The target is L-dopachrome isomerase from the Terrabacteria group, possibly a single domain of it: MPVIHTHVSVKTTKEQREALKSIYGQAITAVPGKSESWLMCPFEDEMPIYFAGDDAPAAYIEVNVFGNKVDRSAWEKLTAEIMQGLHDVLGINEDRTYIRYTATLDWGWNGSNF

The starting antibody Fv, numbered sequentially along each chain, is: VH: QVQLQESGAEVMKPGASVKISCKATGYTFTNYYMEWVKQRPGHGLEWIGEIYPGNGKTYYNEKFKGKATFTADTSSNTAYMQLSSLTSEDSAVYYCAREEDQVLYWGQGTTLTVSS VL: DIELTQSPATLSVTPGDSVSLSCRASQSVRKLLHWYQQKSHESPRLLIKYAKFLESGIPSRFSGSGSGTDFTLSINSVETEDFGMYFCQQNYSDPLTFGGGTKLEIK

Predicted complex (target, then binder):
């Protein structure tokens, strides 16, 4: 049960969001037992972002997964694939992208908590 | 439909080795941990360890280090467990199981009998 | 290692009775506690996942409760097909561990 939450300072089109959704769907398989089937991909665009005092194009990505046993090597592969996708689709440089990773058992769905 | 098909029952002599197979269908074999579990009357169920077929990484219960060896063949979607230096204590049913979101989904089991 | 202690070891009941099976962990497993049914010469069948989530295709007479160290599997109005072994399993911490089981048998 994963979420890849995208925050970018540029405007996105539906076509660009579909492309990123497809990249994320493939990328999330780097985390054992995760697939696009349970993936949620929220997008927030035109978000003012200052990085090092500068408002040039930037991204802030939150990756959240259900679990407490995620191998950190999965994060390294996700970082590479997500940052390449943001560069290719939105033109956002990797040196202006942060990705924050969280694994937690504190998860609700369908009226209940896990 | 997700299915795990294990190899058939084995009868072995002490000191031999055996290789149990687990063929996976209905899901992407390389994306999920494969677990191995031993069931024996009087000892209950014991986790042997796991393999991630996507990168070949293995993790063993300390109790089974040196006894069990996991491999995976991604071309045939088949996981293997080899048991070495067999003794009567290795007589049991052995299960493979796919792990998804920290829940196990089981194969049908392989009965191993070790007798002189 | 996290020990799971099931009680009672054997539970003899008449069809139509309602029953509760206990599983206690030696330390917290949060809700990463699953319940399985196993009949003679069969593989374990998942009943309840994450302490209380009913697996698809399992009858609603089965329910689970608990968190942390104290867990209960309940069967409302036992049917003849429910007789067999029941065990809990934790997946919070390695090594994965299993309870010793409760045998549900006809009185």
């Amino acid at each position: 049960m994963p979420v890849i939450h995208t925050h970018v300072s540029v405007k996105t089109t539906k076509e660009q969001r579909e492309a990123l959704k497809s990249i994320y769907g493939q990328a999330i398989t780097a985390v054992p037992g995760k697939s696009e089937s349970w993936l949620m991909c929220p997008f927030e665009d035109e978000m003012p972002i200052y990085f090092a005092g500068d408002d040039a194009p930037a991204a802030y990505i939150e990756v959240n997964v259900f679990g407490n046993k995620v191998d950190r090597s999965a994060w390294e592969k996700l970082t590479a694939e997500i940052m390449q996708g943001l560069h290719d689709v939105l033109g956002i440089n990797e040196d202006r992208t942060y990705i924050r990773y969280t694994a937690t058992l504190d998860w609700g769905w369908n009226g209940s908590n896990f | 439909q997700v299915q795990l098909q294990e190899s058939g029952a084995e009868v072995m002599k002490p000191g031999a080795s055996v290789k149990i197979s687990c063929k996976a269908t209905g899901y992407t074999f390389t994306n999920y941990y494969m677990e191995w579990v031993k069931q024996r009357p009087g000892h209950g169920l014991e986790w042997i360890g796991e393999i991630y077929p996507g990168n070949g990484k293995t993790y063993y219960n300390e109790k089974f280090k040196g006894k069990a060896t996991f491999t995976a063949d991604t071309s045939s979607n088949t996981a293997y467990m080899q048991l070495s230096s067999l003794t009567s204590e290795d007589s049991a049913v052995y299960y493979c199981a796919r792990e998804e979101d920290q829940v196990l989904y089981w194969g049908q089991g392989t009965t191993l009998t070790v007798s002189s | 290692d996290i020990e799971l202690t099931q009680s009672p070891a054997t539970l003899s009941v008449t069809p139509g009775d309602s029953v509760s099976l206990s599983c206690r962990a030696s330390q917290s497993v949060r809700k990463l506690l699953h319940w399985y049914q196993q009949k003679s010469h069969e593989s374990p069948r998942l009943l309840i996942k994450y302490a209380k989530f009913l697996e698809s295709g399992i009858p609603s007479r089965f329910s689970g409760s608990g968190s942390g160290t104290d867990f209960t599997l309940s069967i409302n109005s036992v049917e003849t097909e429910d007789f067999g072994m029941y065990f809990c399993q934790q997946n919070y911490s390695d090594p994965l561990t299993f309870g010793g089981g409760t045998k549900l048998e006809i009185k």

All structures and outcomes here reflect how a computational model sees the interface, and none comes from an experiment.

The first variant has glutamate in place of VH Asp101 and histidine in place of VL Lys52. It is a better predicted binder and becomes the parent. In CDR-H3, Glu101 keeps the salt bridge to target Lys34 and the hydrogen bond to the backbone of target Met1, while trading packing against target Phe66 for packing against Lys34. VL His52, like the lysine, only grazes the target. The longer acid may fit Lys34 better, although the two edits are not separated.

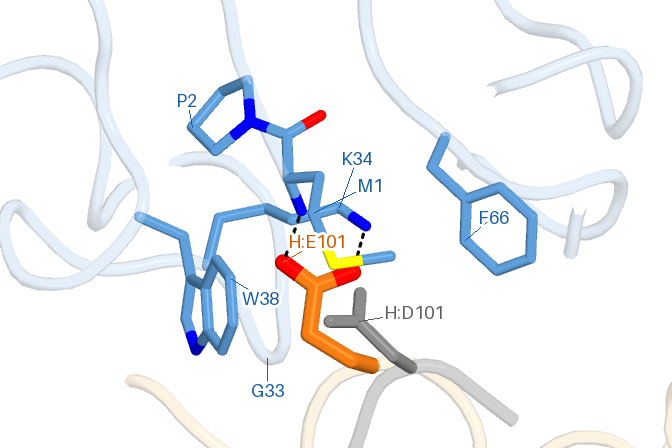
Glutamate in place of VH Asp101 is shown near target Met1, Lys34 and Phe66, with the old side chain gray, the new one orange and target residues blue. Dashes in these pictures mark polar contacts in a single prediction; only those that persist from model to model count as bonds in the text.

Tyrosine in place of VL Lys31, with tryptophan in place of VL Tyr50, leaves predicted affinity about the same, and the parent stays. Both positions still touch target Phe114. Tyr31 adds target Asn113, and Trp50 exchanges target Phe66 for Met1 and Trp38, so the extra aromatic surface rearranges contacts without evident benefit.

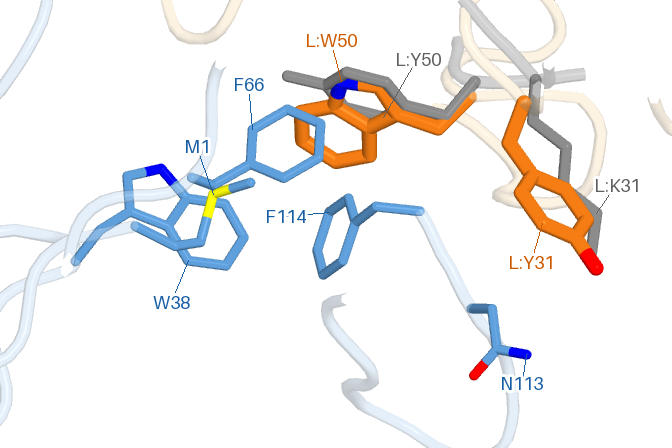
Tryptophan at VL 50 and tyrosine at VL 31 appear with target Met1, Trp38, Phe66 and Phe114.

The next variant has histidine in place of VH Tyr32, leucine in place of VH Gln102, methionine in place of VL Arg30 and histidine in place of VL Tyr92. The predicted effect is strongly negative, and no reliable binding arrangement emerges. In the parent, Gln102 hydrogen-bonds to target Asn68 and Arg30 pairs with target Asp106. Nonpolar side chains can make neither interaction, which may contribute.

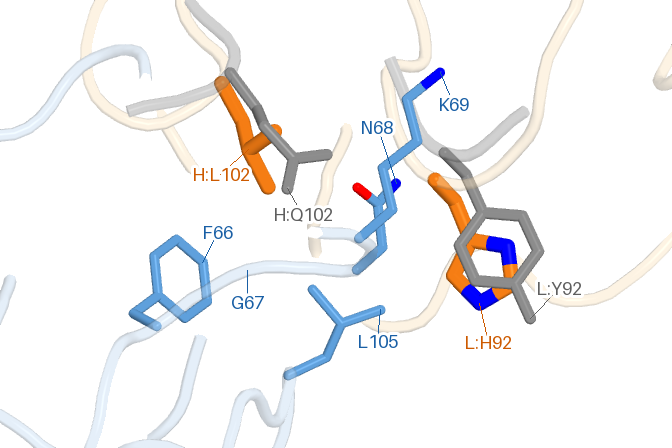
Leucine at VH 102 and histidine at VL 92 are drawn with target Asn68, Lys69 and Leu105.

Tyrosine in place of both VL Ser93 and VL Leu96, in CDR-L3, is expected to reduce affinity. Both original residues lightly touch target Lys69. Tyr93 makes no stable contact, while Tyr96 hydrogen-bonds to that lysine. Lys69 gains salt bridges to VH Glu35 and Glu50 but loses its hydrogen bonds to VL Asn91 and its packing with VH Gln102. These mixed changes do not clearly explain the decline.

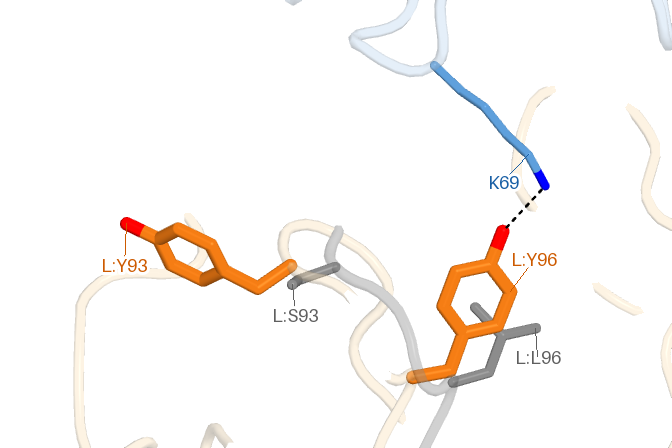
Tyrosines at VL 93 and 96 are shown with target Lys69.

A much poorer predicted binder results from serine in place of VH Asn31, lysine in place of VH Tyr32, asparagine in place of VH Gln102 and phenylalanine in place of VL Asn91. Its position on the target is uncertain. The parent's contacts suggest that phenylalanine forfeits a hydrogen bond to target Lys69, that the shorter Asn102 may not reach target Asn68, and that Lys32 could be repelled by target Lys34.

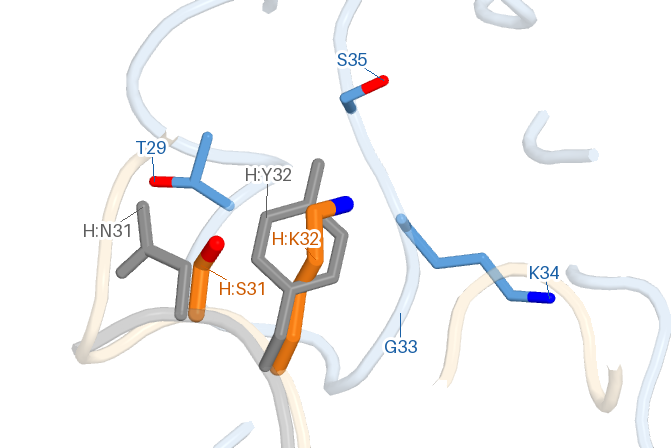
Serine at VH 31 and lysine at VH 32 appear with target Thr29, Gly33 and Lys34.

With leucine in place of VH Glu101 and valine in place of VL Tyr92, affinity is expected to fall sharply. The complex cannot be modelled with confidence. Leucine lacks the carboxylate that engages target Met1 and Lys34, a plausible cost, though the tyrosine ring against target Leu105 is also gone.

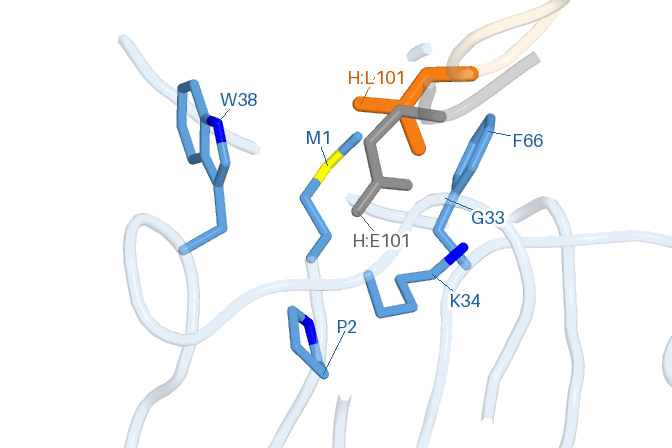
Leucine in place of VH Glu101 is drawn with target Met1, Lys34 and Trp38.

Leucine in place of VH Tyr52 and tryptophan in place of VL Tyr92 have a large negative predicted effect, again without a dependable structure. In the parent, Tyr52 of CDR-H2 rests on target Pro32. Aromatic rings stack well on proline, so leucine may be a poor substitute, and the bulky tryptophan could also crowd target Leu105.

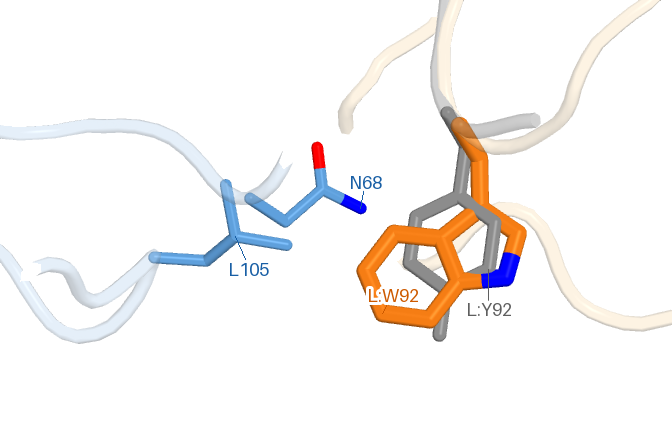
Tryptophan at VL 92 is shown with target Asn68 and Leu105, with the variant overlaid on the parent's pose.

Histidine in place of VH Asn31 and glutamate in place of VH Tyr32, both in CDR-H1, are expected to enhance affinity and are carried forward. His31 preserves the packing against target Thr29 and the backbone hydrogen bond to target Gly33, while Glu32 touches Gly33 less than the tyrosine does. No new contact explains the gain, though a negative charge near target Lys34 may help.

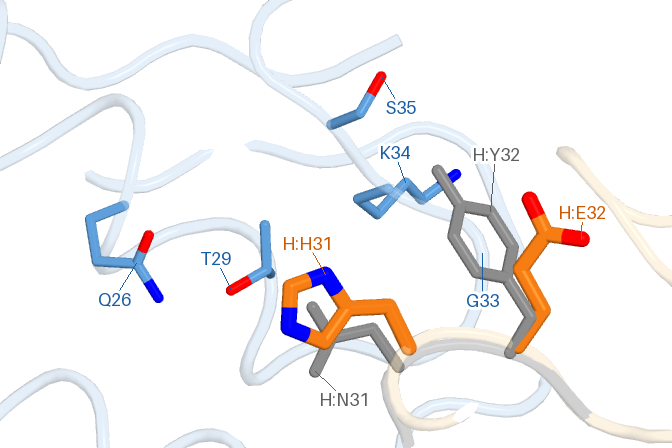
Histidine at VH 31 and glutamate at VH 32 appear with target Thr29, Gly33 and Lys34.

In CDR-L1, isoleucine in place of VL Lys31 and phenylalanine in place of VL Leu32 give a far poorer predicted binder. The original residues lie against target Phe114 and Leu105, respectively. Branched or rigid replacements might fit badly here, but without a reliable structure the cause remains open.

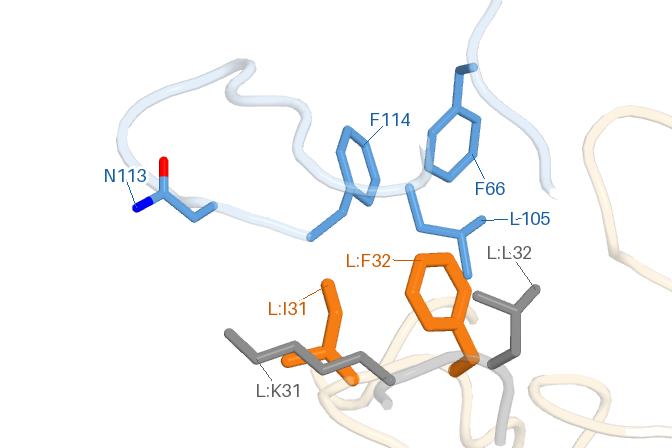
Isoleucine at VL 31 and phenylalanine at VL 32 are drawn with target Phe66, Leu105 and Phe114.

Another variant combines isoleucine in place of VH Glu32, arginine in place of VH Glu99, glycine in place of VH Glu100 and threonine in place of VL Ser93. It is expected to reduce affinity greatly. All four original residues only skim the target. Arg99 hydrogen-bonds to target Asn68 but brings positive charge close to target Lys69, and VH Gln102 loses its own bonds to Asn68. Repulsion and disturbed hydrogen bonding are both plausible causes.

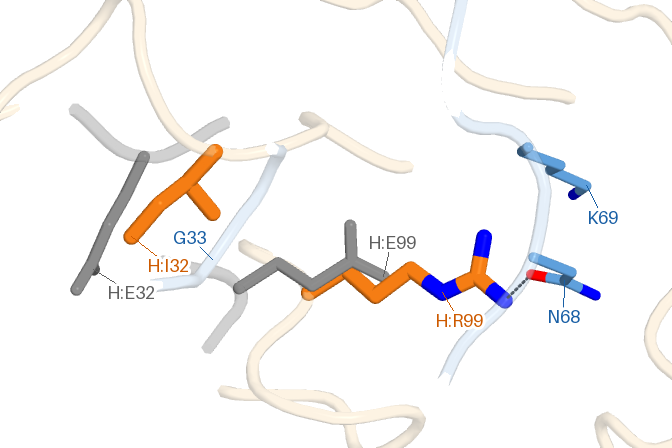
Arginine at VH 99 and isoleucine at VH 32 are shown with target Gly33, Asn68 and Lys69.

For arginine in place of VL Lys31 with tyrosine in place of VL Phe53, the predicted effect is neutral, and neither edit is kept. Arg31 meets target Phe114 as the lysine does. Tyr53 retains the ring's packing and adds hydrogen bonds to the backbone of target Trp109 and Ser112, which may merely replace bonds to water.

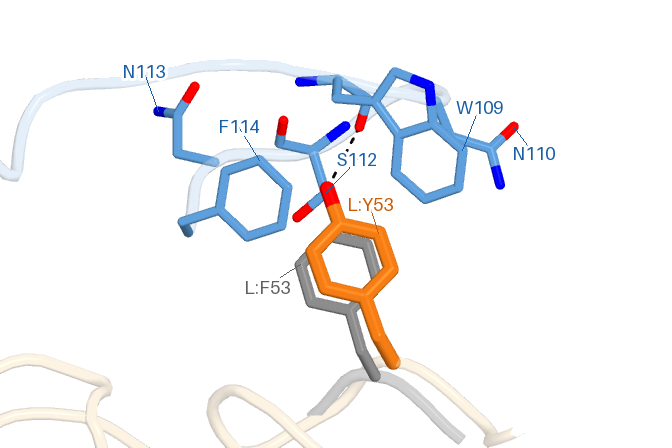
Tyrosine in place of VL Phe53 appears with target Trp109, Ser112 and Phe114.

Asparagine in place of VH His31, isoleucine in place of VL Phe53, serine in place of VL Asn91 and leucine in place of VL Tyr92 together make a much poorer predicted binder. Ile53 loses target Trp109 and Ser112, Ser91 loses target Lys69, and Leu92 loses target Leu105. Asn31 adds a hydrogen bond to the backbone of target Lys34, and VH Glu50 and Glu99 gain salt bridges to Lys69, but these apparently do not offset the thinner VL interface.

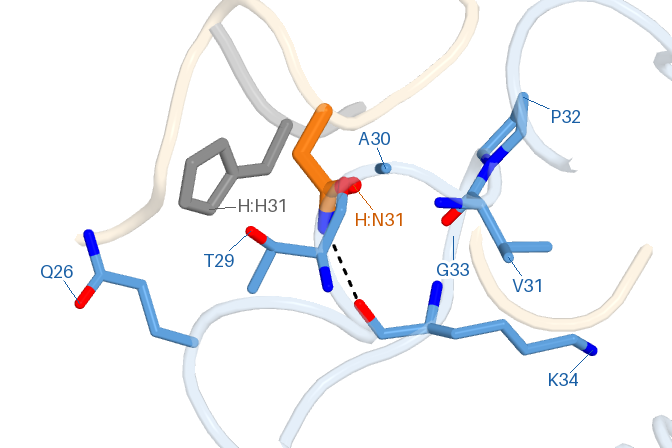
Asparagine in place of VH His31 is drawn with target Thr29, Gly33 and Lys34.

With aspartate in place of VH Tyr33, asparagine in place of VH Tyr52, aspartate in place of VL Arg30 and phenylalanine in place of VL Leu32, predicted affinity drops steeply. Both rings against target Pro32 disappear, as do the salt bridge to target Asp106 and the backbone bond from VH His31 to target Gly33. These losses probably outweigh the new contacts of Phe32 with target Phe66 and Gly67.

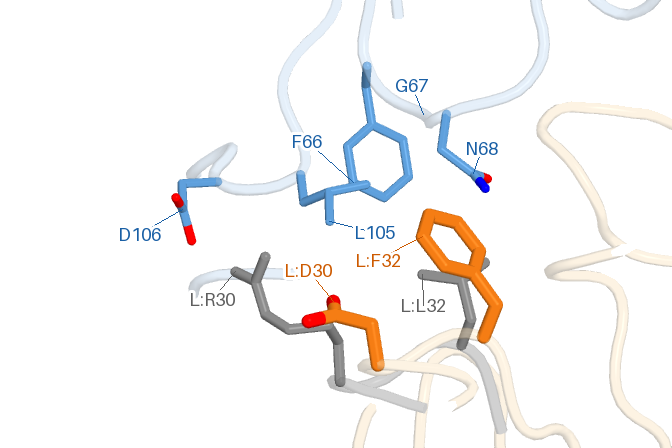
Phenylalanine at VL 32 and aspartate at VL 30 are shown with target Phe66, Leu105 and Asp106.

Arginine in place of VL Lys31, now with leucine in place of VL Tyr92, has little predicted effect, so the parent stands. Arg31 still touches target Phe114. Leu92 gives up packing on target Leu105 but keeps its backbone hydrogen bond to target Asn68, suggesting that this tyrosine ring is dispensable.

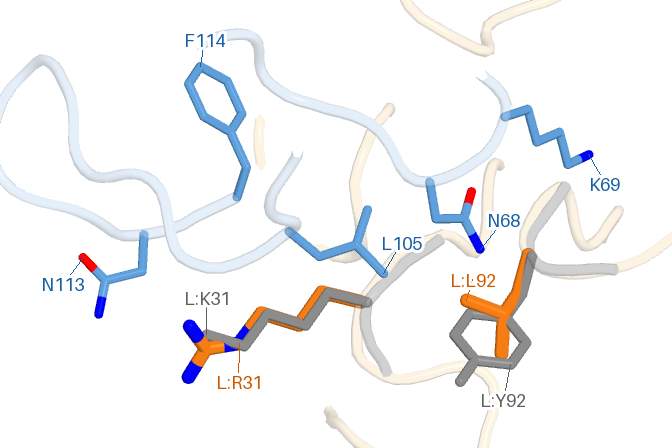
Leucine at VL 92 and arginine at VL 31 appear with target Asn68, Leu105 and Phe114.

The next variant carries leucine in place of VH Phe29, arginine in place of VL Lys31, phenylalanine in place of VL Tyr50 and lysine in place of VL His52. The predicted effect is positive, and it becomes the parent. VH 29 has no stable target contact before or after. The VL positions keep their target partners: Phe114 for Arg31, Phe66 and Phe114 for Phe50, and Ser112 for the restored Lys52. VH Glu101 gains a backbone hydrogen bond to target Gly33, perhaps through a small loop adjustment, but no single edit can be credited.

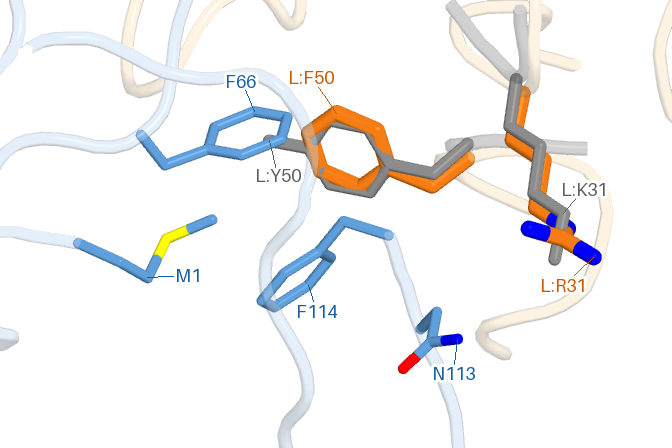
Phenylalanine at VL 50 and arginine at VL 31 are drawn with target Phe66 and Phe114.

Glutamate in place of VH Tyr33 and isoleucine in place of VL Tyr92 yield a comparable predicted binder and are not adopted. Glu33 still lies against target Pro32, though no longer against target Lys69. Ile92 keeps both the backbone bond to target Asn68 and the packing on target Leu105, so neither ring appears essential.

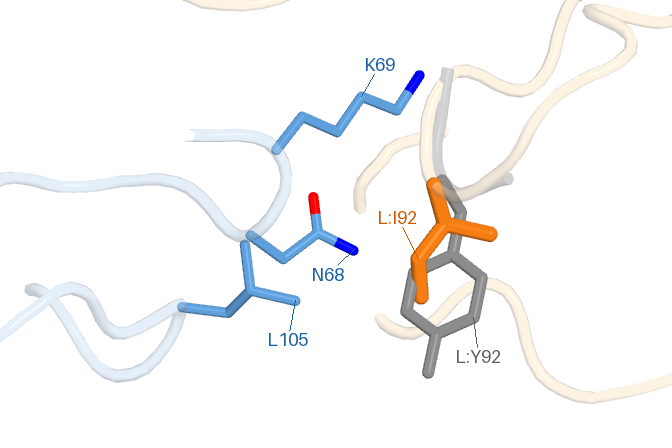
Isoleucine in place of VL Tyr92 is shown with target Asn68 and Leu105.

Valine in place of VH Tyr52, with tryptophan in place of VH Glu99, is expected to reduce affinity substantially. Valine only brushes target Pro32 and lacks the tyrosine's hydrogen bond to the backbone of target Ala30. Tryptophan packs against target Lys69 but cannot supply the glutamate's salt bridge. Either loss could matter.

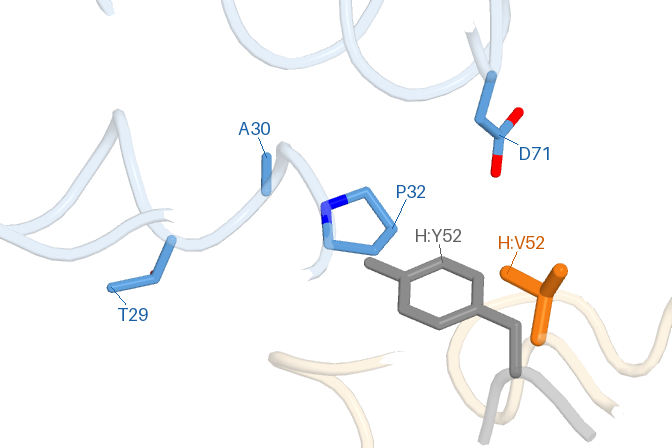
Valine in place of VH Tyr52 appears with target Ala30, Pro32 and Asp71.

Leucine in place of VH Glu101 and glycine in place of VL Asp94 produce a far poorer predicted binder. Leu101 sits among target Met1, Lys34 and Trp38 without the glutamate's salt bridge or hydrogen bonds. Asp94 only grazes target Lys69 in the parent, so the CDR-H3 edit seems the likelier cause, although glycine could also loosen CDR-L3.

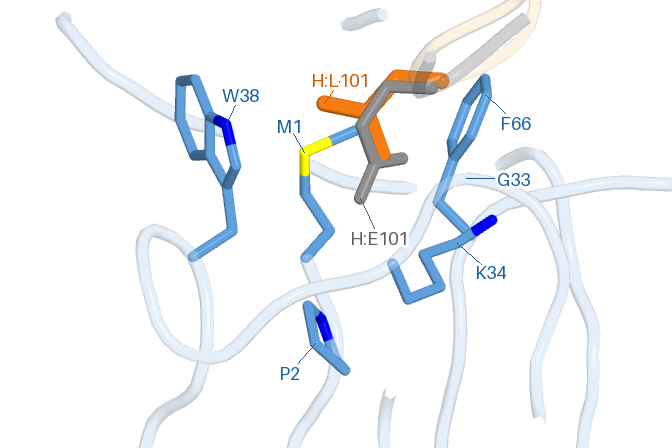
Leucine at VH 101 is drawn with target Met1, Gly33, Lys34 and Trp38.

The best design is the last parent, a far better predicted binder than the start, with a confidently modelled interface. It carries Leu29, His31, Glu32 and Glu101 in VH, and Arg31 and Phe50 in VL: VH: QVQLQESGAEVMKPGASVKISCKATGYTLTHEYMEWVKQRPGHGLEWIGEIYPGNGKTYYNEKFKGKATFTADTSSNTAYMQLSSLTSEDSAVYYCAREEEQVLYWGQGTTLTVSS VL: DIELTQSPATLSVTPGDSVSLSCRASQSVRRLLHWYQQKSHESPRLLIKFAKFLESGIPSRFSGSGSGTDFTLSINSVETEDFGMYFCQQNYSDPLTFGGGTKLEIK

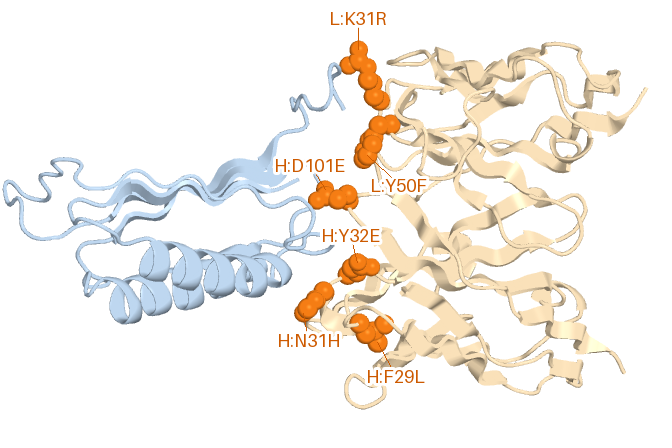
The final complex shows the target in pale blue and the binder in pale orange, with side chains that differ from the start as orange spheres.

The predictions favor acidic side chains facing the target's lysines: glutamate at VH 101 for Lys34 and the nearby Met1 backbone, and VH Glu35, Glu50 and Glu99 around Lys69. Basic VH Lys57 and VL Arg30 complement target Asp71 and Asp106. Hydrogen bonds link VH Gln102 to target Asn68, and the backbone of VH His31 to target Gly33. The favored packing sets VH Tyr52 on target Pro32, VL Leu32 on target Leu105, and aromatic rings at VL 50 and 53 against target Phe66, Trp109 and Phe114. There is more freedom at VL 31, VH 33 and VL 92, the last of which accepts leucine or isoleucine.

The predictions argue against removing the acids at VH 99 and 101, shrinking VH Tyr52, enlarging VL Leu32, or replacing VH Gln102, VL Arg30 or VL Asn91. Each of these cautions rests on variants with several edits, so it reflects a recurring pattern and not an isolated effect.